Binding a helical surface of a Bradyrhizobium TetR/AcrR family protein

The target is a TetR/AcrR family transcriptional regulator C-terminal domain-containing protein from Bradyrhizobium, and the sequence used here may be just one domain of it. The site is almost entirely helical, with nonpolar and aromatic side chains lying among charged ones.

Target sequence: MFRKYRFRDRLEALIRRHLEVFVSDTDLCRLFIAEVRGASDYEGSAIREMNRRYTSVLIRIVKDAVKTGEVRPDVNPKLLRDVLFGAIEHLAWRYVNGRGQLRVAQTARELAAMLAIGICVDG

The binder is a miniprotein of 77 residues with this starting sequence: MEEFEDEDEEDRIRRELRELFEAFLELFMELYNRGNREKAERLVEFFAKLISALYGDEEAEEFLREMRRVIEELRRR

Backbone model:
């Protein structure tokens, strides 16, 4: 993620790109989400470890943004990770199961704006 | 909590990518060994796009190069 952009803009790009990836191949999207959700637990699997390491990158990004003063220090980075990726997965899952179109760019913009109001120093 | 706050950003990113690659490789091998070779190889492209979303195209290209080498070795067996 390029640091020359505002955190809100970087968050929007991240959301948009993830939604784009998930809608680009519905079979693989189902495979990925089903493997994450399909077992009643997420213990001890390669999928769980991959997902944990991948989504934890957002935790680092948030902590760095706290150091730069872009994000409030009272934000819970693990909760933000869960909210962000939970929303991305849910929206993609609805789309791949035929719940209509997903307006990727608009959805990313709106979600990033909503989150930024709650986490960024300037609201 | 990140314990290496003084770590160079480039080294931190390299370590994260290495750990991601190792985790992905475990998933890839599970699918490949189950006989889902076509799906395993398509998952490589899918995950490269996810890496690009977090890091950028250069990192995704490096991931693809490494996985191509893995696949070539598996095909020689």
């Amino acid at each position: 993620m390029f640091r020359k952009y505002r955190f809100r803009d970087r968050l929007e790009a991240l959301i948009r790109r993830h939604l784009e990836v998930f809608v680009s191949d519905t079979d693989l999207c189902r495979l990925f989400i089903a493997e994450v959700r399909g077992a009643s637990d997420y213990e001890g699997s390669a999928i769980r470890e991959m997902n944990r390491r991948y989504t934890s990158v957002l935790i680092r990004i948030v902590k760095d943004a706290v150091k730069t003063g872009e994000v409030r220090p009272d934000v819970n980075p693990k909760l933000l990770r869960d909210v962000l990726f939970g929303a991305i997965e849910h929206l993609a899952w609805r789309y791949v199961n035929g719940r209509g179109q997903l307006r990727v760019a608009q959805t990313a913009r709106e979600l990033a704006a909503m989150l930024a109001i709650g986490i960024c120093v300037d609201g | 909590m990140e314990e290496f706050e003084d770590e160079d950003e480039e080294d931190r990113i390299r370590r994260e990518l290495r750990e991601l690659f190792e985790a992905f490789l475990e998933l890839f091998m599970e699918l490949y060994n189950r006989g889902n070779r076509e799906k395993a190889e398509r998952l490589v492209e899918f995950f490269a796009k996810l890496i690009s979303a977090l890091y950028g195209d250069e990192e995704a290209e490096e991931f693809l190069r490494e996985m191509r080498r893995v696949i070539e070795e598996l095909r020689r067996r």

All structures and effects described here come from a structural model, so they are plausible predictions that no experiment has verified.

At the start, the binder's first helix runs along target I47, M50, R53, Y54 and R60, while its second covers target L14, R17, H18, V21, F22 and L28 and also meets Y54. Each step mutates the reference, meaning the best design so far, and is compared with it. Mutated positions always belong to the binder.

The first step changes E to D at positions 16 and 19 and R to E at position 42, and is expected to reduce affinity. Binder D16 keeps the salt bridge to target R60 but no longer lies against it, and D19 hardly reaches target R53, with which E19 formed a salt bridge. Position 42 loses its pairing with target D25. Shorter reach and reversed charge may both contribute, and the starting design remains the reference.

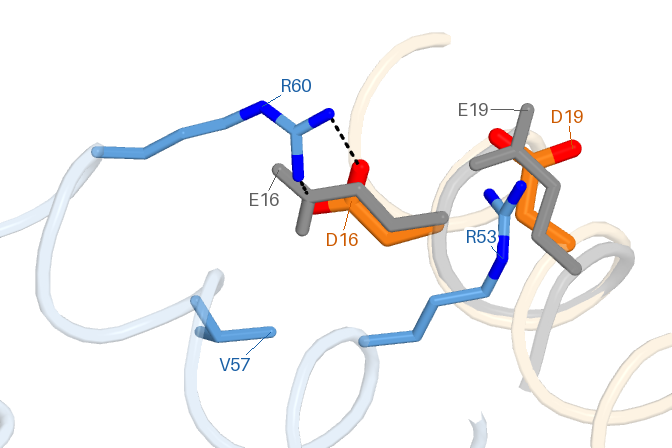
E to D at binder positions 16 and 19 near target R53, V57 and R60, with old side chains in gray, new ones in orange and target residues in blue. The close-ups each come from a single predicted structure, whose polar contacts are dashed; the text counts only contacts that most of the models share.

Changing L to E at position 20 and F to P at position 46 is expected to reduce affinity sharply. In the reference, binder L20 rests against target R53 and Y54, and binder F46 against target V21, F22, L28 and C29. The mutant cannot be placed reliably, so its contacts are unknown. A carboxylate is costly to bury, and proline both removes the ring and disrupts a helix, so either could be responsible.

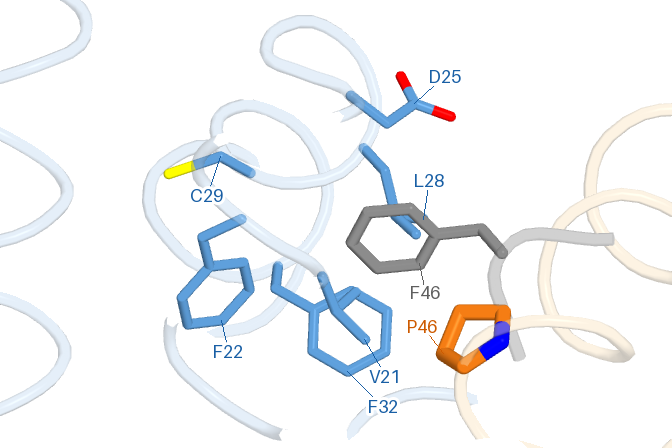
F to P at binder position 46, with target V21, F22, D25, L28, C29 and F32.

Lower affinity is predicted for R to Y at position 12 combined with L to F at position 31. Binder Y12 still leans on target R60 but cannot keep the arginine's salt bridge to target D64, while binder F31 makes a new contact with target E35. The salt bridges from binder E16 and R42 also disappear, and the combined loss of charge pairing may outweigh the added contact.

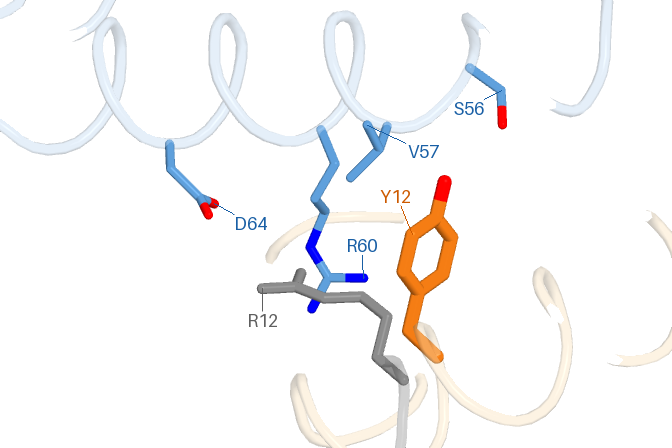
R to Y at binder position 12, with target S56, V57, R60 and D64.

With F to L at position 24 and L to A at position 54, the expected affinity is about unchanged. Binder L24 settles against target M50, which the phenylalanine only grazed. Binder A54, however, gives up most of the leucine's contact with target L14, H18, Y54 and V57. A gain may be offsetting a loss, and neither mutation is kept.

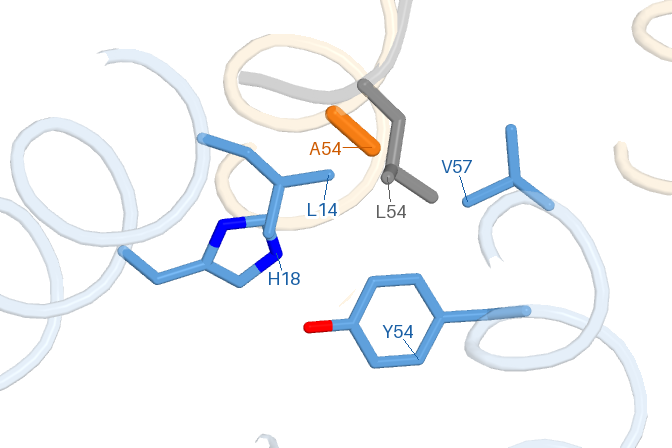
L to A at binder position 54, with target L14, H18, Y54 and V57.

The single mutation I to A at position 51 is expected to reduce affinity. Both side chains merely brush target Y54, so the contacts do not explain the result. The isoleucine may help support the binder's own fold.

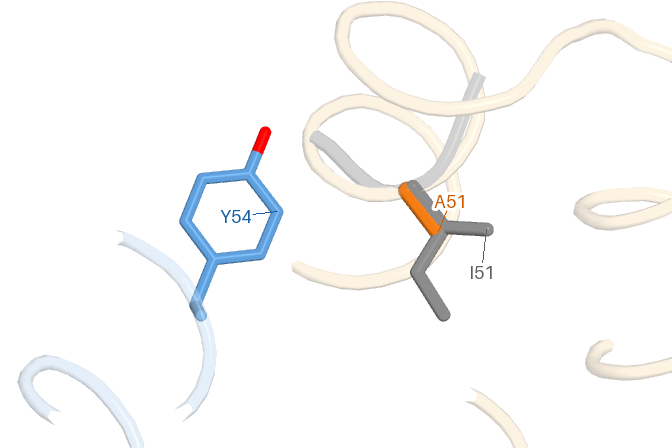
I to A at binder position 51, beside target Y54.

The next step makes L to D at position 20, L to W at position 43 and L to Y at position 50, and the predicted affinity falls steeply. No dependable binding arrangement emerges. Position 20 again receives an acid where leucine covered target Y54. Binder L43 lay just within reach of target L28, and binder L50 sat against target V21 and Y54, so larger rings might crowd the interface. The three effects cannot be separated.

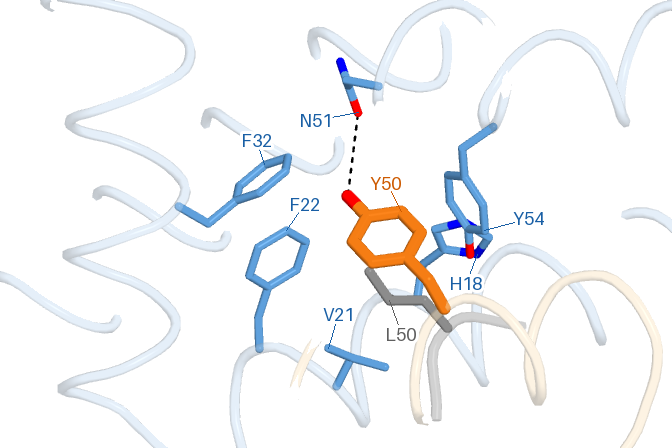
L to Y at binder position 50, with target H18, V21, F22, F32, N51 and Y54.

Replacing M with L at position 1 and E with Y at position 16 is expected to reduce affinity. Position 1 has no lasting contact with the target in either form. Binder Y16 lies against target R60 but lacks the glutamate's salt bridge, which makes it the likelier cause, even though a new bridge appears between binder R34 and target E43.

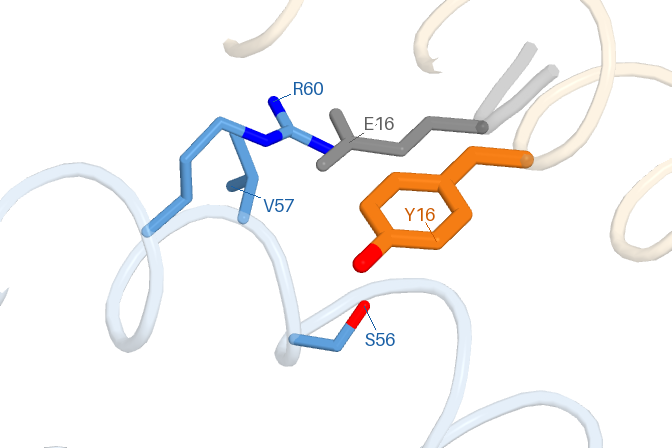
E to Y at binder position 16, with target S56, V57 and R60.

Little change in affinity is expected from M to H at position 1, R to Q at position 12 and M to R at position 29. Positions 1 and 29 stay clear of the target. Binder Q12 keeps contact with target R60 and loses the bridge to target D64, but it also removes a positive charge from beside R60. That trade may be roughly even, suggesting that the bridge is dispensable. The reference stays as it is.

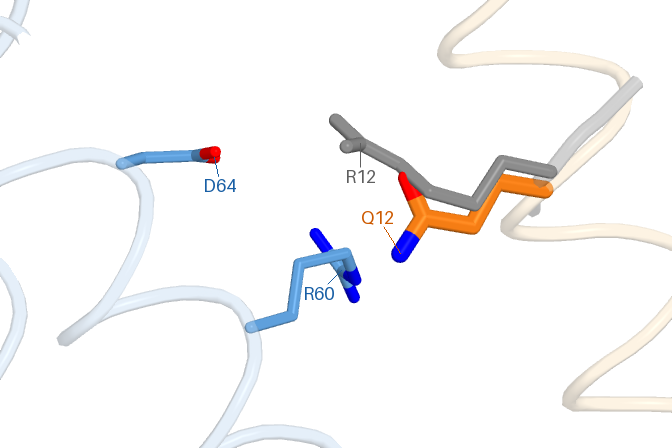
R to Q at binder position 12, with target R60 and D64.

Changing E to S at position 5 and E to D at position 30 leaves the predicted affinity much the same. Position 5 lies in a loop without stable target contact, and shortening binder E30 removes only a glancing touch on target A46. These peripheral mutations are not carried forward.

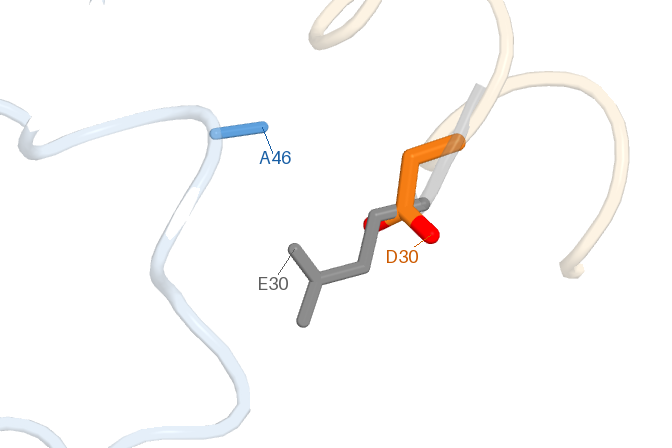
E to D at binder position 30, beside target A46.

The mutation K to F at position 39 is expected to enhance affinity. The lysine touched target L31, whereas the phenylalanine covers both L31 and L28. An aromatic ring plausibly suits these leucines better than a flexible, charged chain. The hydrogen bond from binder S52 to target R17 is lost, yet the design improves, and it becomes the reference.

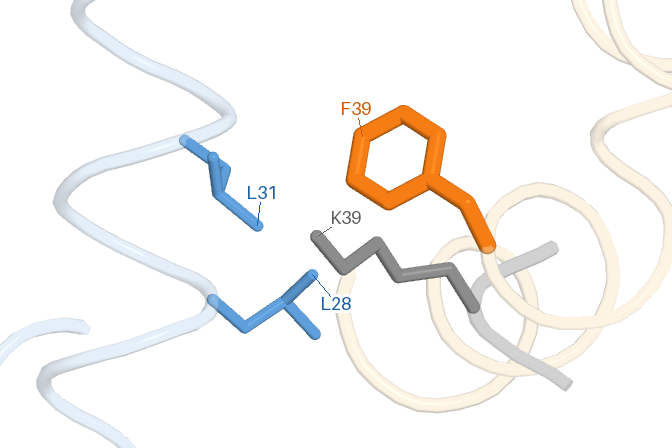
K to F at binder position 39, with target L28 and L31.

On this background, R to Q at position 12 with F to V at position 47 is expected to reduce affinity. Binder Q12 again loses the bridge to target D64, and binder V47 no longer reaches target M50 and Y54 as the phenylalanine did. Because Q12 appeared earlier without a net penalty, the missing ring is the more probable cause.

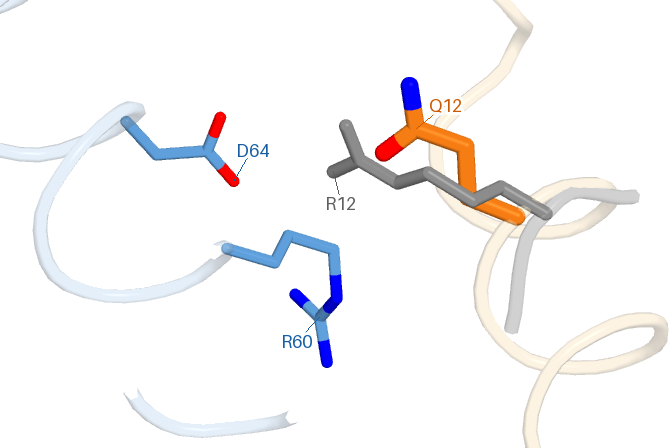
R to Q at binder position 12, with target R60 and D64.

A large drop in affinity is predicted for R to S at position 12, E to A at position 16 and L to K at position 54. The complex is too uncertain for contacts to be read. The first two mutations remove the groups that paired with target D64 and R60, and the third puts a charge where leucine met target H18, Y54 and V57. Alanine was tolerated at position 54 in an earlier combination, so burying a charge may cost more than losing bulk.

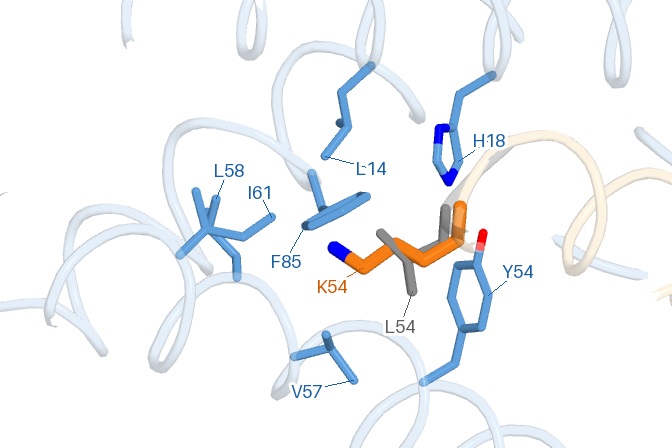
L to K at binder position 54, with target L14, H18, Y54, V57, L58, I61 and F85.

Together, E to P at position 19, L to R at position 27 and A to Q at position 53 are expected to reduce affinity greatly. Binder P19 touches target R53 without a salt bridge and probably strains the first helix. Binder R27 keeps contact with target A46 and I47 and gains a bridge to target E35, while binder Q53 retains target R17 but loses H18. Binder R12 also parts from target R60 and D64. The new charge pair does not rescue the combination.

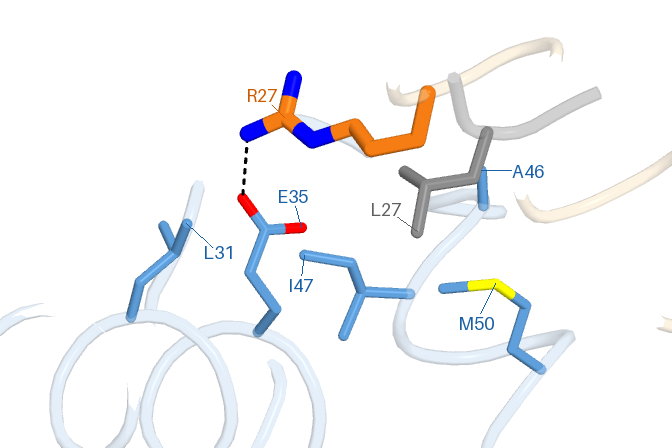
L to R at binder position 27, with target L31, E35, A46, I47 and M50.

The step combining E to N at position 9, E to M at position 19 and F to M at position 24 is expected to enhance affinity. Binder N9 comes lightly against target D64, where an acid could be repelled. Binder M19 trades its salt bridge with target R53 for close contact and a hydrogen bond involving the backbone. Binder M24 fits against target M50, as leucine did earlier, and binder L20 now joins it there. Better coverage of M50 may help, though no mutation can be credited alone. All three enter the reference.

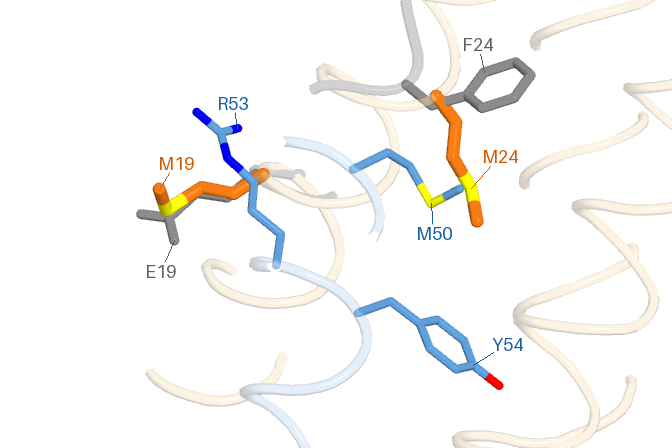
E to M at binder position 19 and F to M at position 24, with target M50, R53 and Y54.

Substituting A to R at position 23, F to I at position 46 and K to H at position 49 is expected to reduce affinity severely. The prediction gives no trustworthy placement. In the reference, the small binder A23 sits close against target M50 and R53, where arginine would add bulk and like charge. Binder F46 spans target V21, F22, L28 and F32, which isoleucine may be unable to do. Binder K49 touches target V21 and hydrogen bonds to target S24, and histidine has less reach.

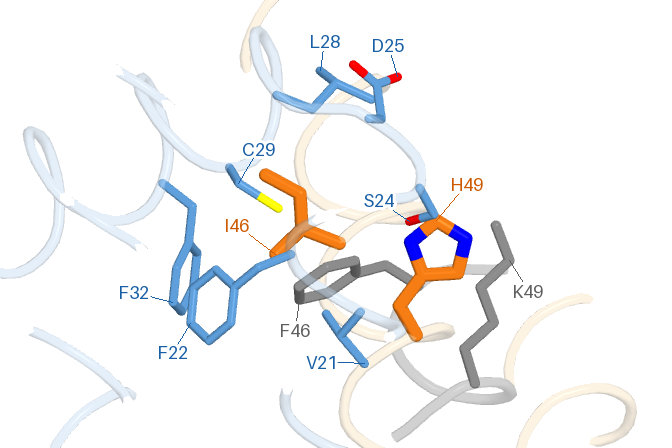
F to I at binder position 46 and K to H at position 49, with target V21, F22, S24, D25, L28, C29 and F32.

Higher affinity is expected from M to E at position 19 with A to V at position 53. Binder E19 restores the salt bridge to target R53, and binder V53 adds target L14 to the alanine's contacts with R17 and H18. Valine may fill this spot more completely than alanine, without the polar end of glutamine. The shares of the two mutations are unknown, but the result suggests that M19 was not essential to the earlier gain. Both are kept.

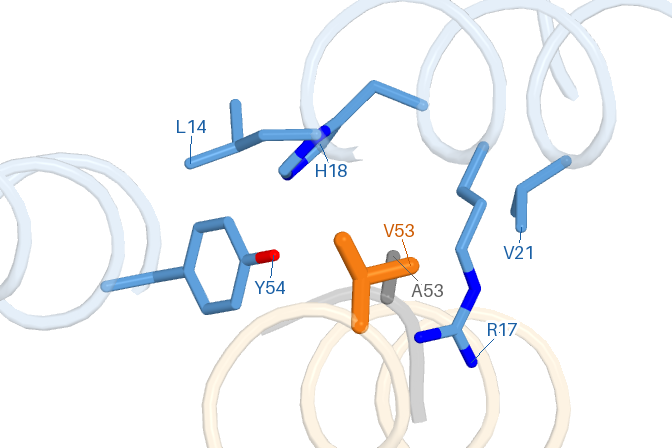
A to V at binder position 53, with target L14, R17, H18, V21 and Y54.

This design is the best overall, with a confidently modelled interface and a predicted affinity far above that of the start. It differs from the start by N9, M24, F39 and V53.

Final sequence: MEEFEDEDNEDRIRRELRELFEAMLELFMELYNRGNREFAERLVEFFAKLISVLYGDEEAEEFLREMRRVIEELRRR

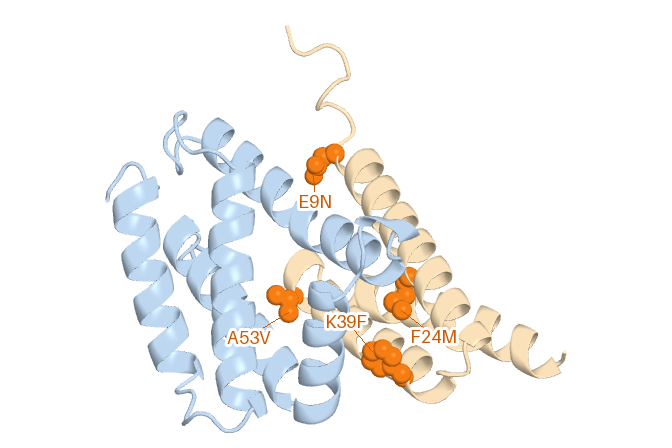
The final complex, with the target in pale blue, the binder in pale orange and side chains that differ from the start as orange spheres.

For this target, the predictions favor a broad nonpolar face across two helices. On the binder's first helix, L20, a small A23, M24 and L27 surround target M50. On the second, F39 covers target L28 and L31, the rings of F46 and F47 reach target F22, F32 and Y54, and L50, V53 and L54 cover the surface around target L14, H18, V21 and V57. Isoleucine is preferred over alanine at binder position 51 despite its slight contact. Around this face, the favored design pairs binder E16 with target R60, E19 with target R53 and R42 with target D25, although positions 19 and 12 appear able to do without their salt bridges. The predictions argue against charges at binder positions 20 and 54, smaller replacements for F46 and F47, extra bulk at positions 23 and 50, and proline within either helix, with the caution that these were all tested alongside other mutations.